# Reading the interface of a minibinder against PilT

The surface this binder covers on the bacterial twitching motility protein PilT is a patchwork of helices and glycine-containing loops, with both exposed backbone and hydrophobic side chains. The binder is an 80-residue miniprotein that lays its first two helices across it.

The target sequence, which may be one domain of the protein: MRLLVDSHVLLWWLEGGPGLSPAAFEAMADGANELFLSAASVWELSIKQSVGKLRVDVDLRAHAGEQGFTELPVTGAHASVVRDLPFHHKDPFDRMLVAQARVEGLTLVTADPALRAYDVAILPATG

The starting binder: DEEKRREMDIKALKRILAMARALRESLKKGTANIEEARISLKRMIFLARRLYKKNKDNPEIRELYKELVEVFKEIIELLQ

Backbone model:
Amino acid sequence: MRLLVDSHVLLWWLEGGPGLSPAAFEAMADGANELFLSAASVWELSIKQSVGKLRVDVDLRAHAGEQGFTELPVTGAHASVVRDLPFHHKDPFDRMLVAQARVEGLTLVTADPALRAYDVAILPATG
Amino acid sequence: DEEKRREMDIKALKRILAMARALRESLKKGTANIEEARISLKRMIFLARRLYKKNKDNPEIRELYKELVEVFKEIIELLQ
């Protein structure tokens, strides 16, 4: 599988996996699976840090890279797909992840049940 | 292919080692939920043991597993 994680899943993984479902934990540990981190999630987390809602002692991009995450840029093709997404979810960061998962053929790892309404492969991060 | 399977198993064990080190640091800081940390540790031990048993004759896996066991011991002490 090619796994795209949301920002909450990234933080749980970088803390050693507390909170992750058994299925998500095993899939992300499995060396046959690729791990992707979106620039959209980096942007989301950076906003939270800038407004004081998130404090992290480490460089998140460097730490994710050390753990084998491939950084996925946001392209115009990804952004264009957002226009055509049904209105199941209004969070622009989550809508970008859905668009990227469609365009790149990724499985989205998320705890948000609202994203299951989209026609993308979902791996529940909690449950 | 056996060589590719072994590469995937080494990659998995490296991920588990990185996670174990991260869990140890979270426990030292007091930021980890204790019950969730116990569950995560049990999953890591189970997966690591399976990878080791499949690849006992591989020197890289043996060295990674030896290192991982030491980190697991530290986590167990922190969970007391």
């Amino acid at each position: 599988m090619r796994l795209l994680v949301d920002s909450h899943v990234l933080l749980w993984w970088l803390e050693g996996g507390p909170g992750l479902s058994p299925a998500a934990f095993e899939a992300m540990a499995d060396g046959a699976n690729e791990l992707f981190l979106s620039a959209a999630s980096v942007w989301e987390l950076s906003i939270k840090q800038s407004v004081g809602k998130l404090r992290v002692d480490v460089d998140l991009r460097a730490h994710a890279g050390e753990q084998g995450f491939t950084e996925l840029p946001v392209t115009g093709a990804h952004a264009s797909v957002v226009r055509d997404l049904p209105f199941h979810h209004k969070d622009p960061f989550d809508r970008m992840l859905v668009a990227q998962a469609r365009v790149e053929g990724l499985t989205l790892v998320t705890a948000d049940p609202a994203l299951r309404a989209y026609d993308v492969a979902i791996l529940p991060a909690t449950g | 292919d056996e060589e590719k399977r072994r590469e995937m198993d080494i990659k998995a064990l490296k991920r588990i080692l990185a996670m174990a080190r991260a869990l140890r640091e979270s426990l030292k800081k007091g930021t980890a939920n204790i019950e969730e940390a116990r569950i995560s540790l049990k999953r890591m031990i189970f997966l690591a043991r399976r990878l080791y048993k499949k690849n006992k004759d591989n020197p890289e896996i043996r060295e990674l597993y030896k290192e991982l066991v030491e980190v697991f011991k530290e986590i167990i002490e922190l969970l007391q």

Every structure and effect described here comes from computational prediction, with no binding measured in the lab. Each mutant is compared with the parent sequence, meaning the best design up to that point. Substitutions are always in the binder.

## From the target's D30 loop to its F25 patch

What does R15K do in helix 1? It is predicted to be very harmful. The arginine hydrogen-bonds to the backbone of target M28, D30 and N33 while lying against A29 and L35. With lysine, the model cannot place the binder reliably. The charge is unchanged, so the site probably needs arginine's broad guanidinium group, which can reach several backbone oxygens at once.

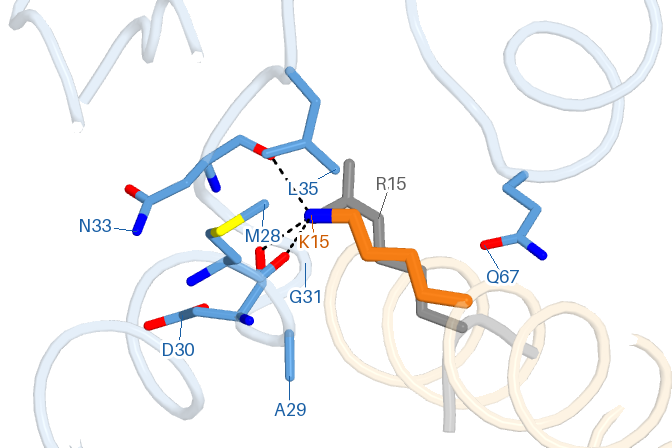
R15K near target M28, D30 and N33, with the old side chain gray, the new one orange and target residues blue. Only one of the repeated predictions is pictured each time, with dashes for its possible hydrogen bonds; some don't hold up in repeat predictions, and the text doesn't count them.

How does A22N fare further along that helix? Predicted affinity is higher, and this becomes the parent sequence. Alanine rests against target E15, whereas asparagine reaches H63 and hydrogen-bonds to it. A small polar group seems to suit this spot, though other contacts shift too: binder R50 gains a salt bridge to target E26, and binder K29 loses one to D57.

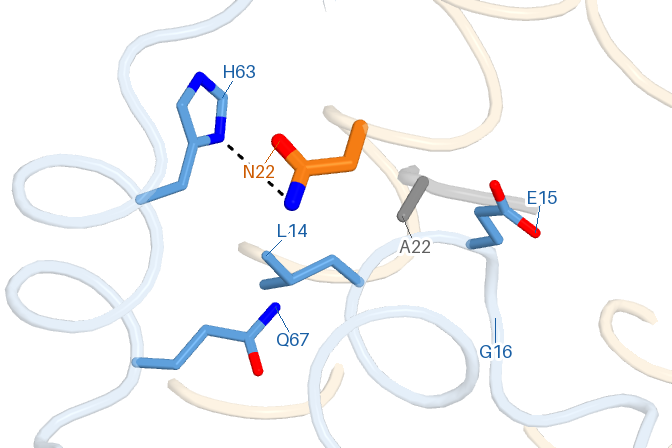
A22N beside target E15, H63 and Q67.

What about R43K, in helix 2? It is predicted to be harmless but no improvement, so the parent stays. Lysine reproduces arginine's hydrogen bonds to the backbone of target G17 and L20, along with its contact with F25. The same exchange can have very different costs at different sites.

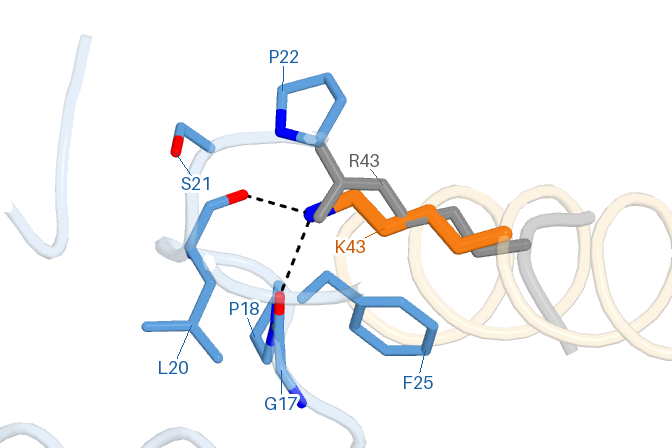
R43K with target G17, L20 and F25.

Does M8D matter, near the start of helix 1? It is predicted to be helpful and is carried forward. Both residues touch target G31 and A32, and binder K11 now hydrogen-bonds to the G31 backbone. A short polar side chain may fit this loop better than a long greasy one.

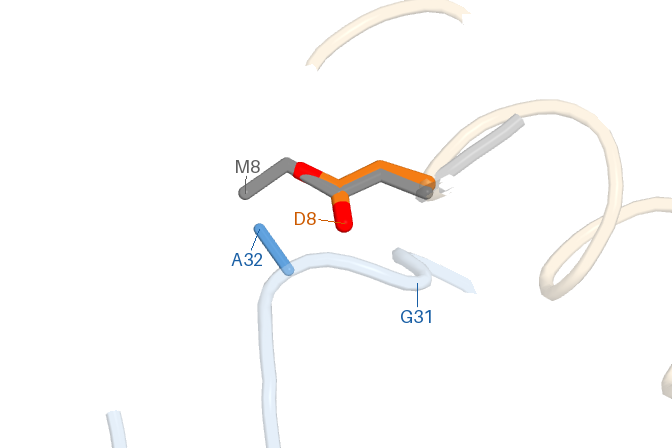
M8D next to target G31 and A32.

## Across the target's loops and toward Q67

What happens with D8N+S40P? Predicted affinity is about the same, and neither substitution is kept. Asparagine maintains the contacts with target G31 and A32. Proline, in helix 2, still touches target G16 but gives up serine's hydrogen bond to its backbone. Unless the effects cancel, neither that bond nor the charge at position 8 is essential.

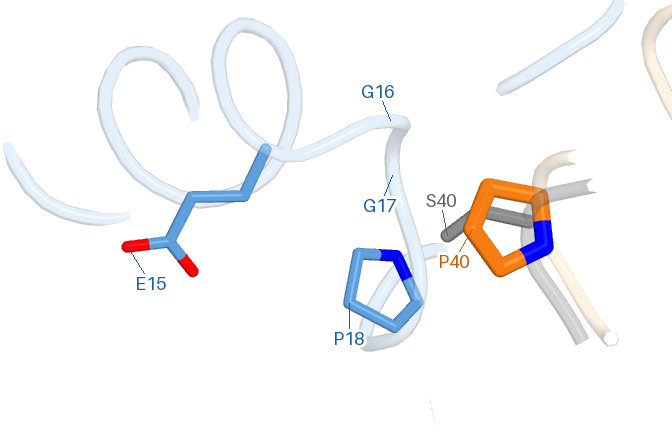
S40P beside target G16, G17 and P18.

And N22T? The prediction is essentially unchanged, so asparagine stays. Threonine remains against target H63 but lacks the hydrogen bonds that asparagine makes in this parent to H63 and the L14 backbone. Perhaps filling the space with a modest polar side chain matters more than any particular bond.

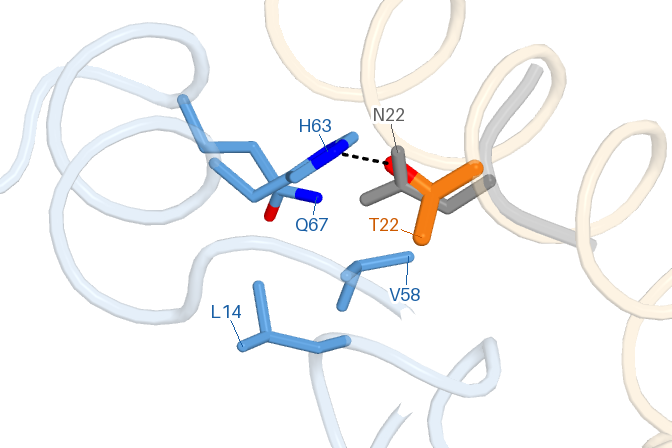
N22T among target L14, H63 and Q67.

How does helix 1 respond to K11E+R15E? Predicted affinity is much lower, and the binder adopts a different pose. Lysine's hydrogen bond to target G31 disappears, as does arginine's network around D30, and neither glutamate finds a lasting partner. Carboxylates cannot donate hydrogen bonds to backbone oxygens, a likely cause, although the blame cannot be divided between the substitutions.

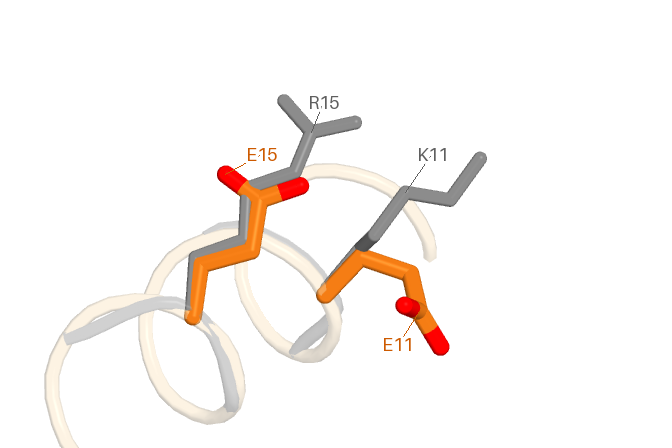
K11E and R15E, with the parent binder overlaid on the mutant's pose and no target residue near enough to draw.

What comes of A18M+S26T, also in helix 1? The pair is predicted to be helpful and joins the parent sequence. Methionine offers a longer side chain to target Q67, which alanine already touched. Threonine hydrogen-bonds to target E15, as serine did, and also nestles against it. Added surface contact may outweigh the hydrogen bonds that binder K11 and N22 lose, but neither substitution can be credited alone.

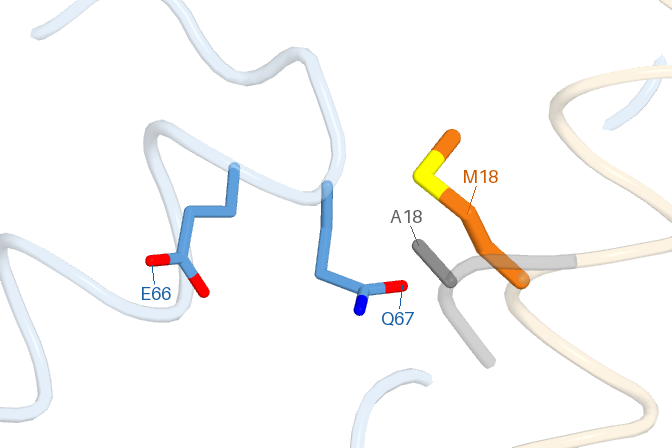
A18M near target E66 and Q67.

## The inner faces of the binder's helices

Does S40A change anything? It is predicted to be harmless, with no gain to justify keeping it. Serine's hydrogen bond to the target G16 backbone goes, and alanine only grazes G16, G17, P18 and F25. As the proline mutant suggested, that bond looks dispensable.

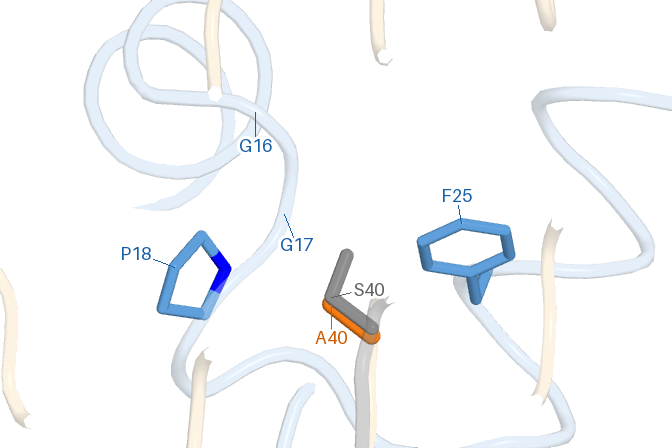
S40A facing target G16, G17, P18 and F25.

What is the effect of K11N+M44L? Predicted affinity is lower, and the parent stands. Asparagine keeps lysine's contact with target G31 and adds a backbone hydrogen bond, while leucine takes methionine's place against target F25. Binder L23 loses touch with target G16. The contacts do not clearly explain the drop or show which substitution causes it.

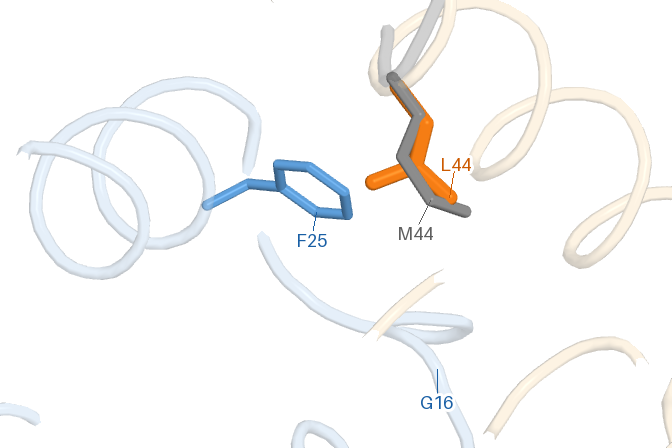
M44L beside target G16 and F25.

How about L23R, in helix 1? It is predicted to be harmful. Leucine covers target G16 and P18, and arginine trades this for a hydrogen bond to the E15 backbone. Binder T26 loses its own bond to that backbone, and binder M44 parts from target F25. The new polar contact seems a poor substitute for a close hydrophobic fit.

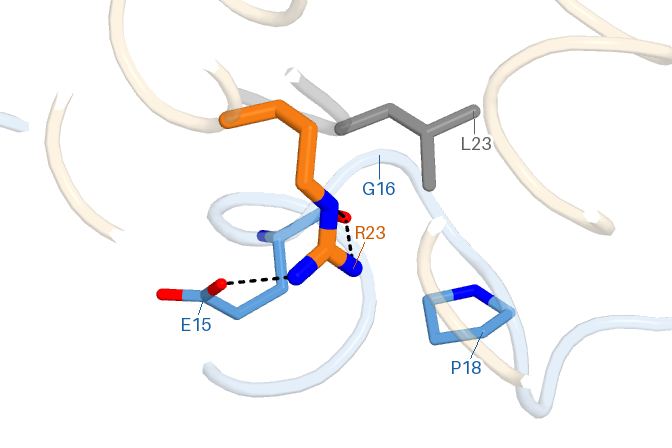
L23R with target E15, G16 and P18.

What does A12L do, a turn away from binder R15? Predicted affinity falls sharply. Alanine just brushes target A29 and G31, while leucine makes firmer contact with A29. More contact is not always better: the extra bulk may crowd the loop that R15 holds, though the contacts show no such disruption directly.

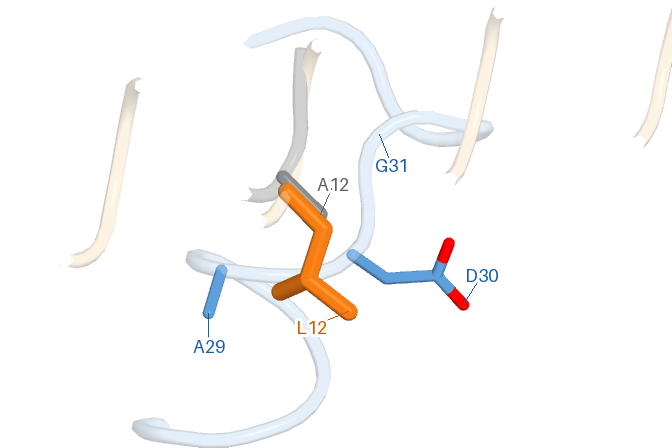
A12L next to target A29, D30 and G31.

## The margins of the interface

Where does I39E, in helix 2, leave the design? Predicted affinity is higher, making this the new parent sequence. Neither residue has a persistent contact with the target, so the contacts offer no explanation. Glutamate might simply suit this part of the binder's surface better.

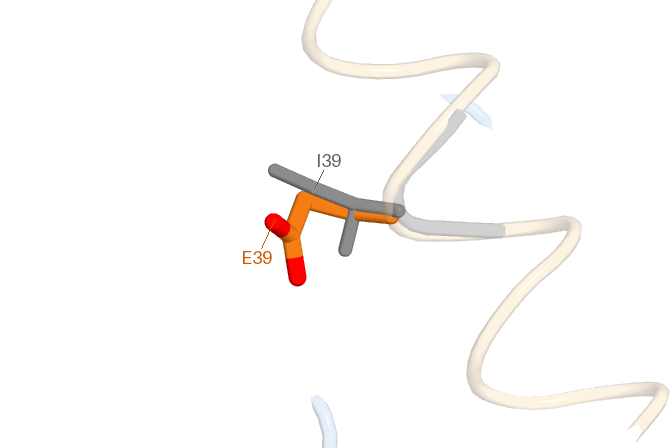
I39E, with no target residue close enough to be shown.

Does I16V make a difference in helix 1? It is predicted to be harmless, and isoleucine is retained. Isoleucine only skims target A29, and the shorter valine has no lasting contact. Binder K29 also loses its salt bridge to target D57, which had re-formed in the parent, suggesting that this pairing contributes little.

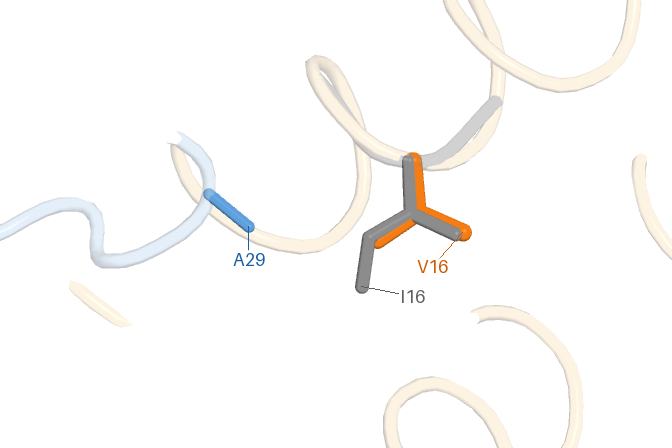
I16V near target A29.

What about E36Y, in helix 2? Predicted affinity holds level, so the parent is unchanged. Tyrosine lies against target P18, just as glutamate does. Aromatic rings often stack well on proline, but here the ring brings no evident advantage.

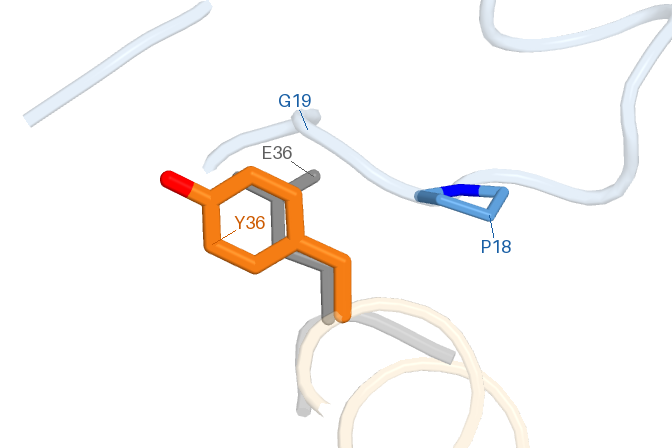
E36Y beside target P18 and G19.

How does K11Y turn out in helix 1? It is predicted to be harmful. Tyrosine keeps lysine's contact with target G31, but binder A12 loses a contact it had acquired with D30. The earlier mutants that replaced K11 also fared worse, albeit with second substitutions, so a flexible, positive side chain may be preferred beside this acidic loop.

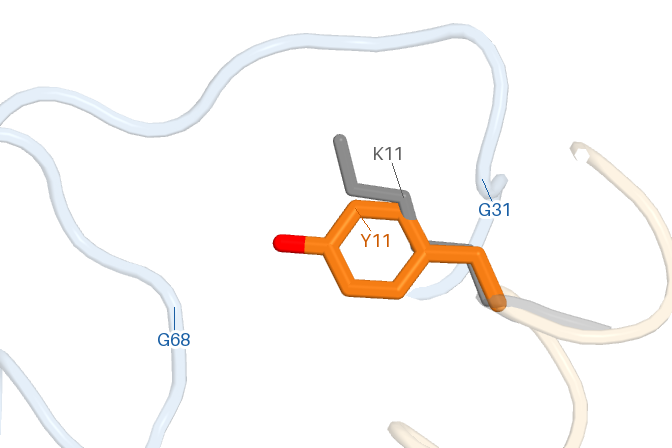
K11Y with target G31 and G68.

## The middle of helix 1

What follows from M19V? It is predicted to be helpful and enters the parent sequence. Valine touches the same target residues as methionine, W13, G16 and F25, and binder N22 gains a hydrogen bond to the W13 backbone. The compact side chain may let the helix sit more snugly while preserving its hydrophobic contacts.

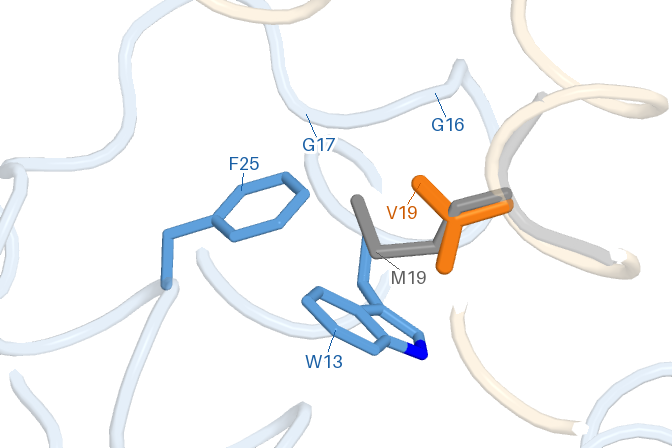
V19 and the methionine it replaces, with target W13, G16 and F25.

And M18F, next door? Predicted affinity is about the same, so methionine stays. Phenylalanine extends the contact from target Q67 to E66, and binder N22 switches its hydrogen bond from target W13 to H63. This position appears to have room for a ring without rewarding it.

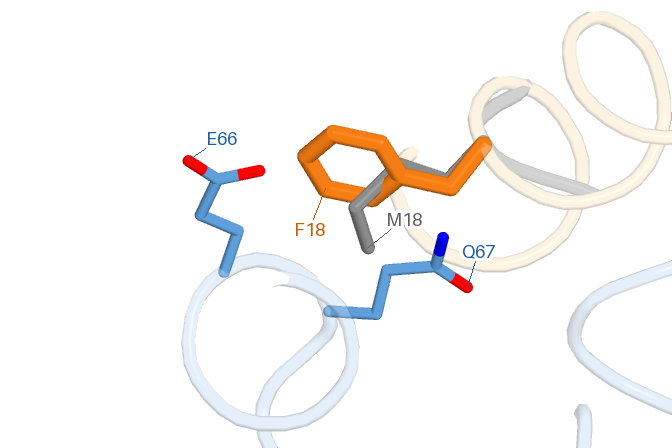
M18F beside target E66 and Q67.

What does L23V do? It is predicted to be very harmful. Leucine reaches target G16 and P18, but valine loses P18 and makes only glancing contact with E15 and G16. Binder V19 loses target F25, and binder N22 its bond to W13. Taken with the arginine mutant, this suggests that the site needs both leucine's reach and its nonpolar tip.

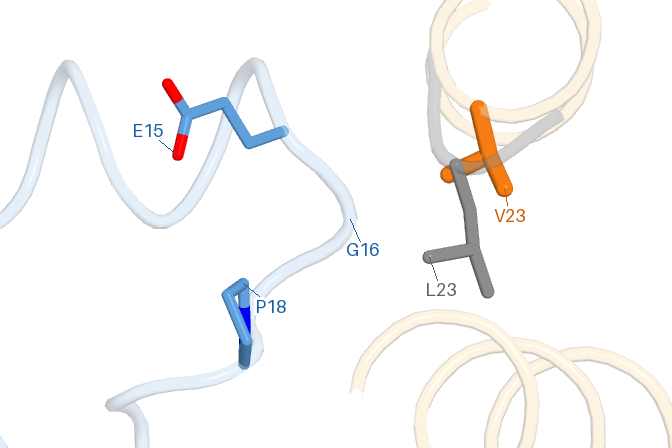
L23V with target E15, G16 and P18.

## The whole interface

The best design carries M8D+A18M+M19V+A22N+S26T+I39E. Its predicted affinity is much higher than that of the starting binder, and its interface is modelled with confidence.

Its sequence: DEEKRREDDIKALKRILMVARNLRETLKKGTANIEEARESLKRMIFLARRLYKKNKDNPEIRELYKELVEVFKEIIELLQ

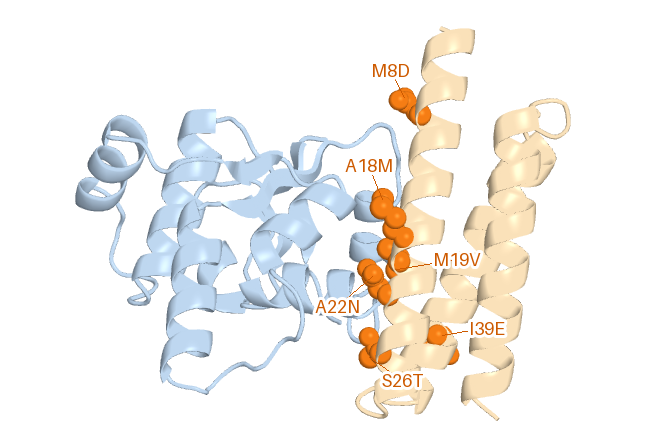
The final complex, with the target pale blue, the binder pale orange and side chains that differ from the start as orange spheres.

The predictions favor a binder anchored by arginine at position 15, bonding to the backbone around target D30, and leucine at 23, covering target G16 and P18. Between them, they prefer compact valine at 19, against target W13 and F25, and a modest polar residue such as asparagine or threonine at 22.

Around the target's D30 loop, they favor a short polar side chain at binder position 8, lysine at 11 and a small alanine at 12. Methionine at 18 and threonine at 26 are supported as a pair. Helix 2 covers target F25 with R43, M44 and L47 and looks tolerant at 36, 40 and 43, while glutamate is preferred at 39, outside the direct contacts.

The changes to avoid, on these predictions, are replacing R15 even with lysine, making 11 and 15 both acidic, adding bulk at 11 or 12, and shortening or charging the side chain at 23.